Nanobody design against cystatin-B

The target is cystatin-B from Percomorphaceae: MAPKMLPVSFTDPRKPDEEIRNICVQMKPEAEKKTGKDYKVFHALEYRSQVVEGVNYLIKVDIGEKDHCLHLLVYQDLSGKNTLTGVKEAKMDDPLEPFNVNTA

The starting nanobody, numbered sequentially along its chain: EVQLVESGGGLVQPGGSLRLSCAASGGTFSYLYAGWFRQAPGKEREFVAAILTDDGSTAYADSVKGRFTISADNSKNTAYLQMNSLKPEDTAVYYCAKQARNAAADWGQGTLVTVSS

A model of the two together, with the target as the first chain:
């Protein structure tokens, strides 16, 4: 179960590197399952990190729409496993902020 | 093969201080995460503190917040845990973990801290 870390701040937004893009690609099938949509475009635009027992990543994802995107919460545990802990449909101009999630 | 070696443990009186070190050796690596965990007799291992080495952001367990400080010296591949105002309930074996992104963490073998009169 990924922790919900509302009081601990995330880093400032950063441009994705190859490792973040790989996380984004890995999370695509579960994001599609949660939103009920198939995405032809699924590219990380920016991310923020939060240190916990592992690392939470908050990733803004381009889905090929000019006005809308996804925000993903992804937890990486100490085994290196990535778990999609939340998905939010957002406006492209919405700030990348933590949001309430259901645990899986 | 990478080796993580904890040091700085020992016996200290309540209210005292210790500084733990976790040095990495024996390999080429790019750790992003360094963390300290502890395990007291008969208890499960628990999170103590962690730092992201790229921007210096930190997290602490509530039980140690305000008393313990994690830091890192990237030039030495070493993480530190400064433990102040130690209490008997801080008695445990302290383990260091370091992790590169998308990889399993490496763990040390632990260093014993005993807080007792």
């Amino acid at each position: 179960m990924a922790p919900k870390m509302l009081p601990v701040s995330f880093t400032d937004p950063r441009k994705p590197d190859e490792e973040i893009r790989n996380i984004c690609v890995q999370m695509k099938p579960e994001a599609e399952k949660k939103t009920g949509k198939d995405y032809k475009v699924f590219h990380a635009l920016e991310y923020r990190s939060q240190v916990v027992e592992g690392v939470n990543y908050l990733i803004k994802v381009d889905i090929g729409e000019k006005d809308h995107c996804l925000h993903l919460l992804v937890y990486q545990d100490l085994s290196g496993k990535n778990t999609l802990t939340g998905v939010k449909e957002a406006k492209m101009d919405d700030p990348l902020e933590p949001f309430n999630v259901n645990t899986a | 093969e990478v080796q993580l070696v904890e040091s700085g443990g020992g016996l200290v009186q309540p209210g005292g201080s210790l500084r733990l070190s976790c040095a990495a050796s024996g390999g080429t690596f790019s750790y992003l995460y360094a963390g300290w965990f502890r395990q007291a007799p008969g208890k499960e291992r628990e999170f103590v503190a962690a730092i992201l080495t790229d921007d210096g952001s930190t997290a602490y367990a509530d039980s140690v917040k305000g008393r313990f400080t994690i830091s890192a010296d990237n030039s030495k591949n070493t993480a530190y845990l400064q433990m102040n105002s130690l209490k008997p309930e801080d008695t445990a074996v302290y383990y260091c973990a370091k992790q590169a992104r998308n990889a399993a963490a490496d763990w040390g073998q632990g260093t014993l801290v005993t807080v007792s009169s």

All structures and changes in binding described here are computational predictions, not experimental observations.

Round 1. The binder takes serine in place of Leu52 and threonine in place of Asp54, both in CDR2. Leu52 rests against target Val51, and Asp54 forms a salt bridge with target Arg14. The variant ranks far worse, so the starting design stays. No reliable bound arrangement emerges. Losing a hydrophobic contact and a charge pair together may be too costly, but the swaps cannot be judged separately.

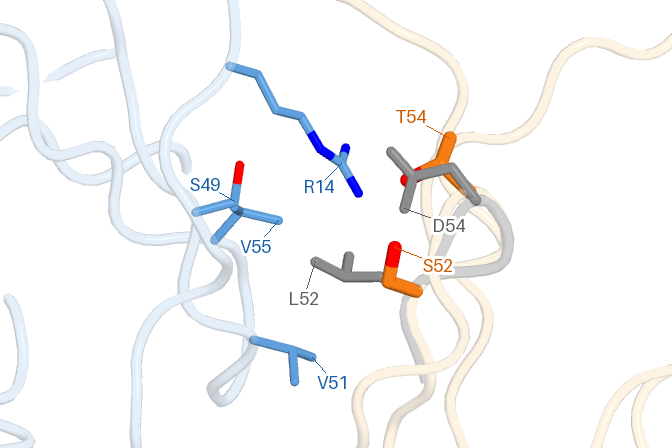
Serine and threonine in place of Leu52 and Asp54, laid onto the earlier pose, with old side chains gray, new ones orange and target Arg14, Ser49, Val51 and Val55 blue. These views use one predicted model apiece and draw its polar contacts as dashes; the text goes by what most predictions agree on, which may be fewer bonds.

Round 2. Aspartate goes in place of Thr58, a CDR2 residue that only grazes target Val51. Predicted affinity is essentially unchanged, and the swap is not kept. The aspartate brushes target Val8 and Val51, probably too lightly to matter.

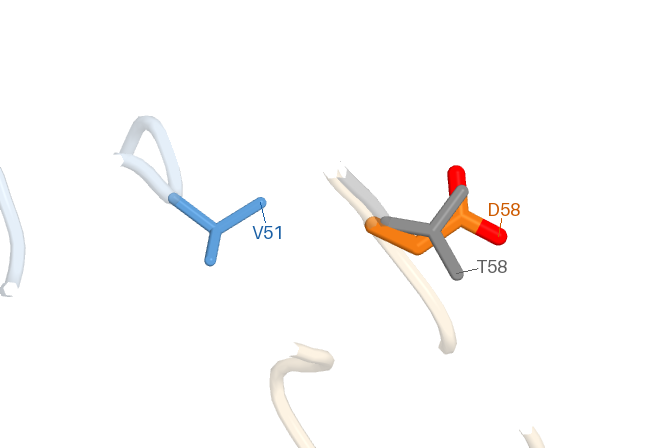
Aspartate in place of Thr58, beside target Val51.

Round 3. Two swaps come together: glutamine in place of Asp55 in CDR2 and lysine in place of Gln99 in CDR3. Asp55 lies against target Arg14 in a salt bridge, while Gln99 touches target Leu78 and hydrogen-bonds to the backbone of Asp77 and Leu78. Predicted affinity rises, making this the best design so far. Gln55 still touches Arg14 and now contacts and hydrogen-bonds to target Thr11. Lys99 stays against Leu78 and trades the backbone bonds for packing and a hydrogen bond with target Gln76. Elsewhere, binder Leu52 reaches target Val55, and binder Asn102 loses its bond to target Asn82. The longer side chains may reach polar partners more comfortably, though neither can be credited alone.

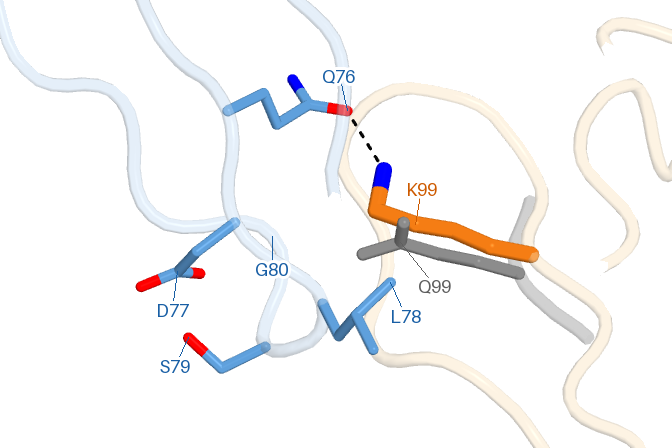
Lysine in place of Gln99, with the target stretch from Gln76 to Gly80.

Round 4. Aspartate is tried in place of Thr58 on the updated binder, where the threonine skims target Val8 and Val51. The ranking hardly moves, and threonine stays. Asp58 makes only a faint contact with Val51, again suggesting a peripheral position.

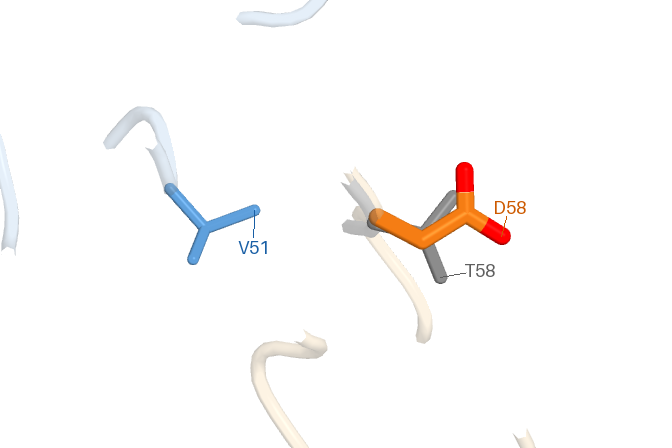
Aspartate in place of Thr58, with target Val51.

Round 5. CDR3 receives glycine in place of Ala103, which lightly touches target Leu78, Ser79 and Gly80. The result is a poorer predicted binder and is set aside. Glycine keeps those faint contacts, but neighbouring Asn102 loses its packing against target Ile23 and its backbone hydrogen bond to target Gln76. Binder Leu52 also parts from target Val55. A more flexible loop may hold Asn102 less securely.

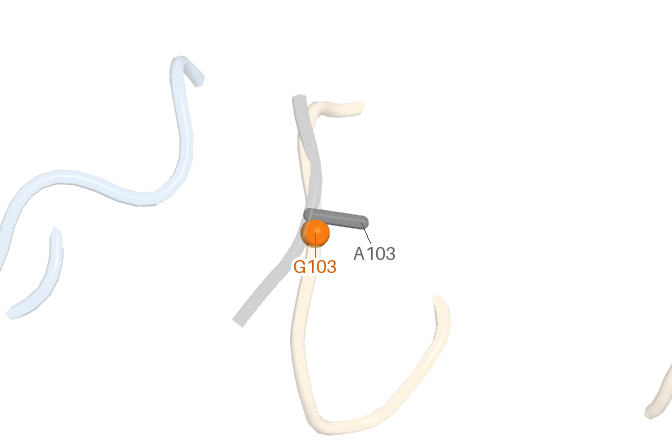
Glycine in place of Ala103, with no target residue near enough to draw.

Round 6. The swap is asparagine in place of Leu32, a CDR1 residue with no lasting target contact. This variant ranks better and becomes the best design so far. Asn32 has no lasting contact either, while binder Asp54 loses its salt bridge to target Arg14 and binder Lys99 stops packing against target Gln76. The contacts do not explain the gain.

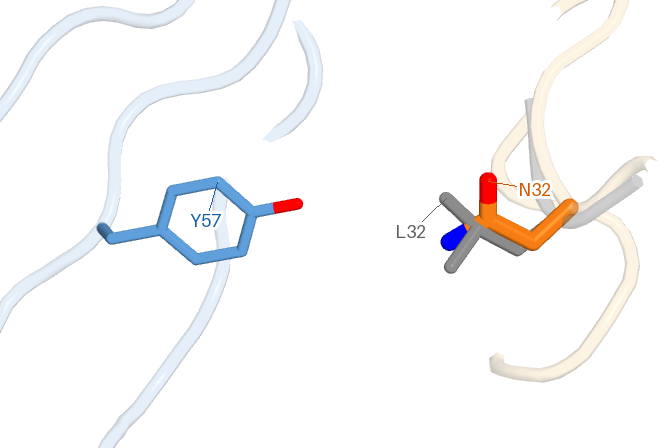
Asparagine in place of Leu32, with target Tyr57.

Round 7. Isoleucine stands in place of Leu52, which sits against target Val51 and Val55. Predicted affinity falls, so leucine is retained. Ile52 holds Val51 but no longer reaches Val55. The two side chains are equal in size, so the likely cause is shape: isoleucine branches nearer the backbone.

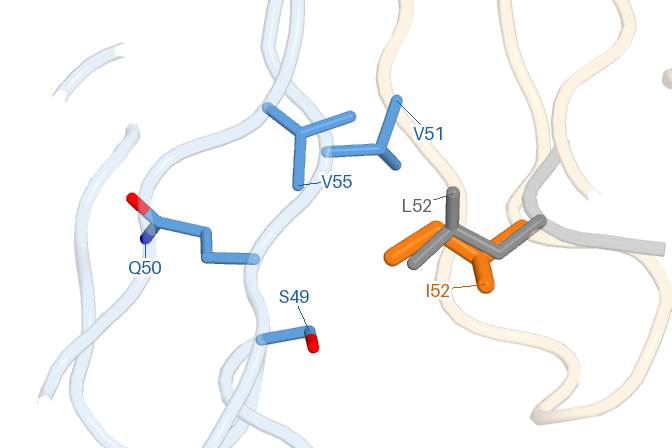
Isoleucine in place of Leu52, near target Ser49, Gln50, Val51 and Val55.

Round 8. Leucine goes in place of Lys99, which hydrogen-bonds to target Gln76 and leans on Leu78. The modelled interface deteriorates sharply, and lysine stays. Leu99 touches Gln76, but its side chain cannot hydrogen-bond, and the Leu78 contact is gone. Further along CDR3, Arg101 loses its bond to target Tyr57 and Asn102 its bonds to Gln76. New contacts from binder Tyr33, Leu52 and Asp54 to target Val52, Ser49 and Arg14, respectively, do not compensate. Both glutamine and lysine donate hydrogen bonds from position 99, so a polar tip probably helps seat the loop.

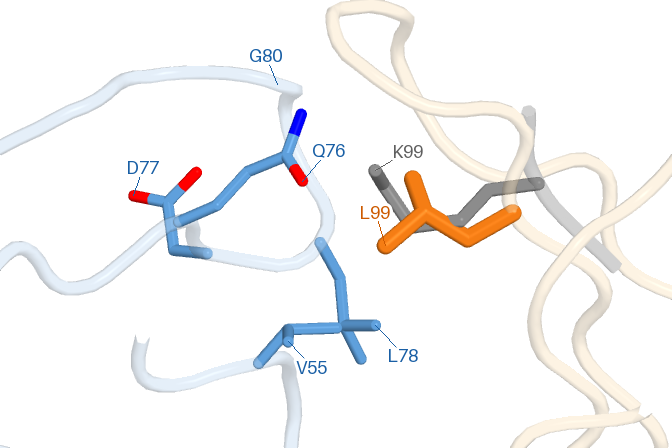
Leucine in place of Lys99, near target Val55, Gln76, Asp77 and Leu78.

Round 9. CDR3 takes proline in place of Ala100 and leucine in place of Ala104. The first alanine grazes target Gln76, and the second rests on target Ser79. Predicted affinity falls steeply, and neither swap is kept. Pro100 still grazes Gln76, Leu104 adds a backbone-to-backbone hydrogen bond with Ser79, and binder Lys99 regains packing against Gln76. These contacts do not account for the loss. Backbone strain from proline or the bulk of leucine could be responsible.

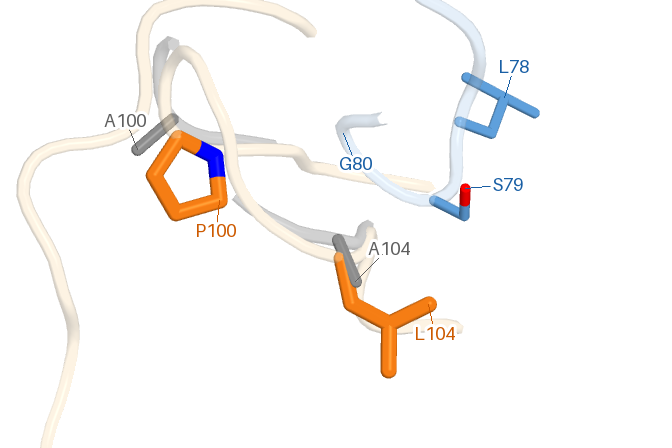
Proline in place of Ala100 and leucine in place of Ala104, with target Leu78, Ser79 and Gly80.

Round 10. Phenylalanine is tried in place of Leu52, the CDR2 contact for target Val51 and Val55. It gives a much poorer predicted binder and is dropped. The ring keeps both valines and spreads to target Thr11, Ser49 and Gln50, and binder Lys99 packs against target Gln76 again. However, binder Gln55 loses its hydrogen bond to Thr11, and binder Arg101 leaves target Ile20. The ring may be too large, gaining contacts by shifting the rest of the interface.

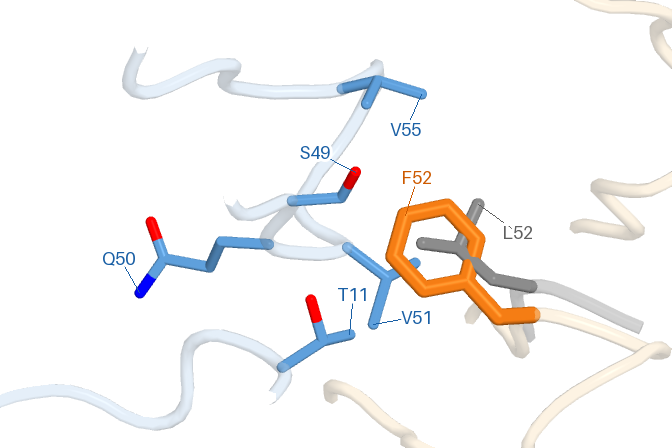
Phenylalanine in place of Leu52, among target Thr11, Ser49, Gln50, Val51 and Val55.

Round 11. The swaps are phenylalanine in place of Tyr33 in CDR1 and threonine in place of Ser57 in CDR2. Tyr33 lies against target Val51, Glu53, Gly54 and Leu78 and hydrogen-bonds to the Glu53 backbone. Ser57 skims target Val8, Ser9, Thr11, Gln50 and Val51. The pair ranks worse and is discarded. Phe33 preserves the packing without the hydrogen bond, Thr57 remains marginal, and binder Gln55 loses its bond to Thr11. The missing tyrosine hydroxyl is a plausible cause, but the threonine may also contribute.

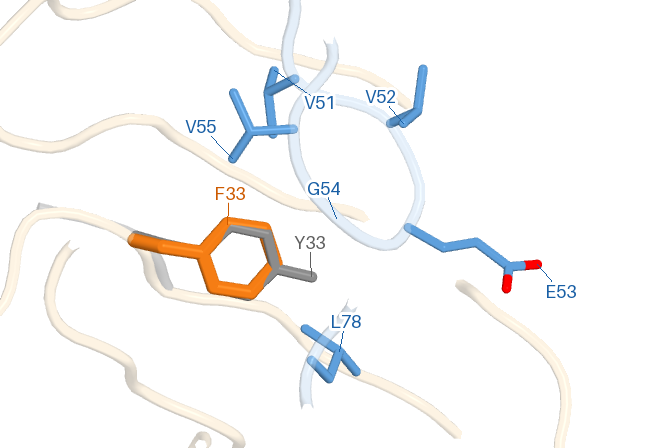
Phenylalanine in place of Tyr33, with target Val51 through Val55 and Leu78.

Round 12. Glutamate goes in place of Tyr33, whose ring spans target Leu78 and the loop around Glu53. The design ranks far worse, and tyrosine remains. No dependable bound structure is predicted. Glutamate probably fails to replace the ring's broad packing surface, and it would bring negative charge close to Glu53 and to nonpolar side chains.

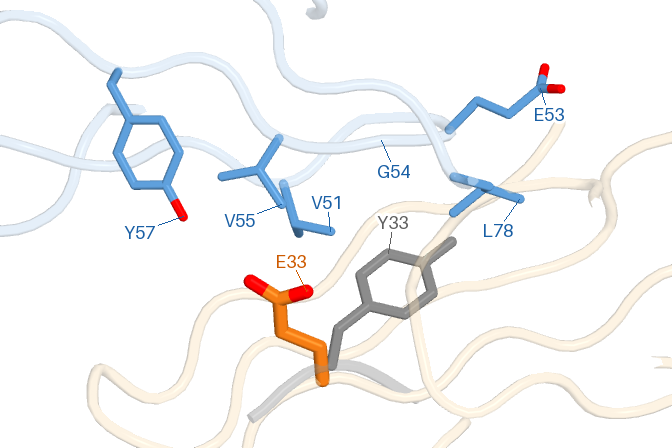
Glutamate in place of Tyr33, laid onto the earlier pose near target Val51, Glu53, Gly54 and Leu78.

Round 13. The binder takes alanine in place of Ser57, which has glancing contacts with target Val8, Ser9, Thr11, Gln50 and Val51. Predicted affinity holds about level, and serine stays. Ala57 just reaches Thr11 and Val51, and the serine hydroxyl appears dispensable.

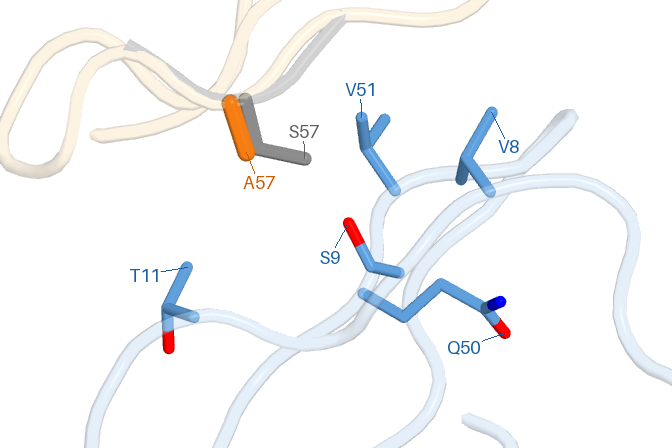
Alanine in place of Ser57, near target Val8, Ser9, Thr11, Gln50 and Val51.

Round 14. CDR2 receives isoleucine in place of Ala59, which sits against target Val51 and Val52. The modelled interface deteriorates, so alanine is kept. Ile59 retains both valines and adds target Met5 and Val8. Binder Phe47, Lys65 and Lys99 also gain packing against target Met5, Leu6 and Gln76, respectively. The added contacts leave the decline unexplained, although holding the target's N-terminal segment in place could carry a cost.

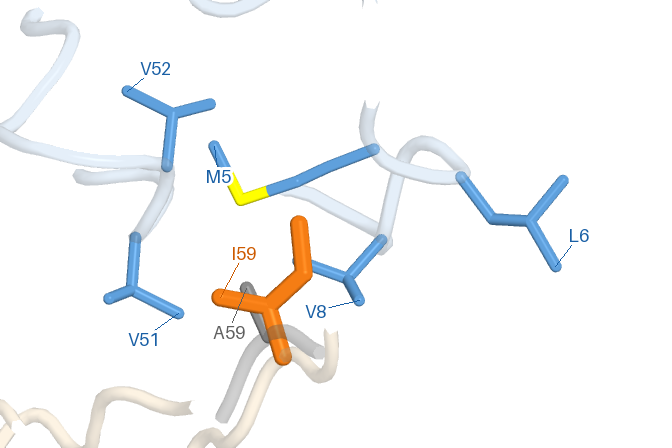
Isoleucine in place of Ala59, with target Met5, Leu6, Val8, Val51 and Val52.

Round 15. Isoleucine goes in place of Arg101 in CDR3. The arginine forms salt bridges with target Asp17 and Glu19, lies against Glu19, Ile20 and Tyr57, and hydrogen-bonds to Tyr57. The variant is a better predicted binder and becomes the best design so far. Ile101 gives up those polar bonds but keeps the packing and adds target Ile23, while binder Asn102 recovers its hydrogen bond to target Asn82. A hydrophobic side chain seems to suit the isoleucines of this target helix, and the salt bridges may have been worth little if exposed to water.

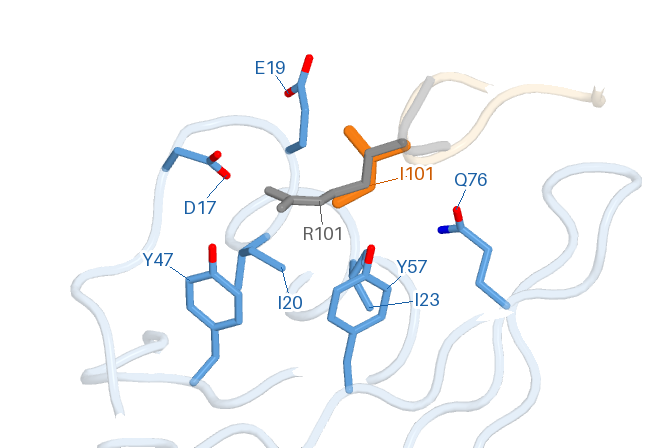
Isoleucine in place of Arg101, near target Asp17, Glu19, Ile20, Ile23 and Tyr57.

Round 16. The swap is valine in place of binder Ile51, a CDR2 residue that only brushes the target's Val51. The ranking is about the same, and isoleucine stays. The smaller side chain leaves that faint contact as it is, suggesting little direct role in binding.

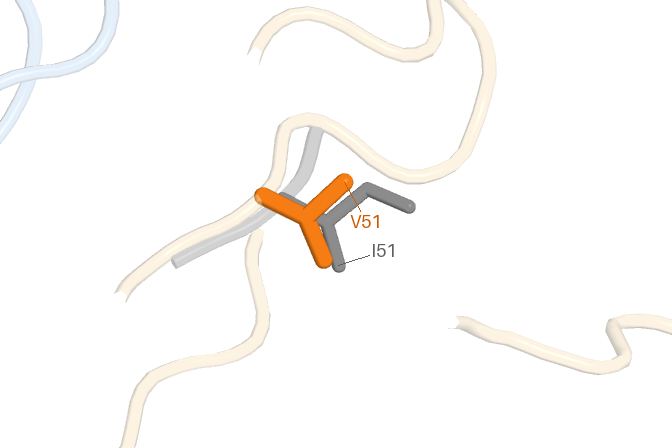
Valine in place of binder Ile51, with no target residue near enough to draw.

The best design overall comes from round 15 and carries Asn32, Gln55, Lys99 and Ile101. It ranks far better than the starting nanobody, and its interface is predicted with confidence.

Its sequence is: EVQLVESGGGLVQPGGSLRLSCAASGGTFSYNYAGWFRQAPGKEREFVAAILTDQGSTAYADSVKGRFTISADNSKNTAYLQMNSLKPEDTAVYYCAKKAINAAADWGQGTLVTVSS

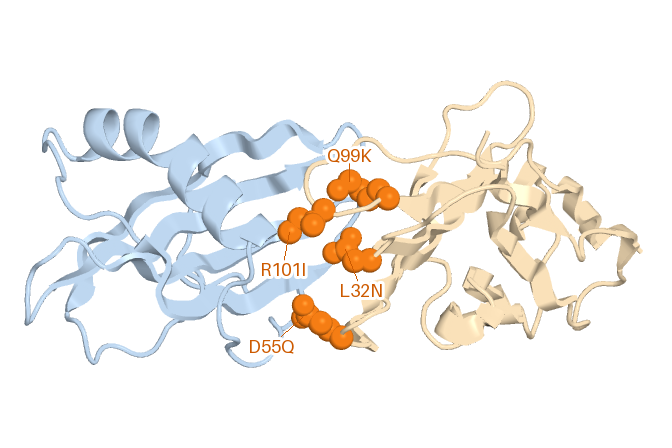
The final complex, with the target pale blue, the binder pale orange and the side chains that differ from the start as orange spheres.

The predictions favor a binder that covers the target's Val51 to Val55 segment and Leu78 with closely fitted, largely nonpolar side chains. Binder Tyr33 bridges the two with its ring and hydrogen-bonds to the target backbone, supported by framework Phe37, Phe47 and Trp107. In CDR2, leucine fits position 52 better than isoleucine or phenylalanine, and alanine suits position 59 better than isoleucine.

In CDR3, the predictions favor a long hydrogen-bond donor at position 99, facing target Gln76, and a hydrophobic residue at 101, against target Ile20, Ile23 and Tyr57. Binder Asn102 bonds to target Gln76, Asn82 and the Glu19 backbone, and binder Ala105 pairs backbone to backbone with target Leu78. The gain from binder Lys99 is seen together with Gln55, which bonds to target Thr11. Binder Asn32 is preferred to leucine for no evident reason, and the individual swaps at binder positions 51, 57 and 58 make little difference.

The modelled results argue against an acidic residue at binder position 33, leucine at 99, glycine at 103, and the pairs Ser52 with Thr54, Phe33 with Thr57, and Pro100 with Leu104. On this target, they favor good fit and a well-seated CDR3 over extra bulk or salt bridges.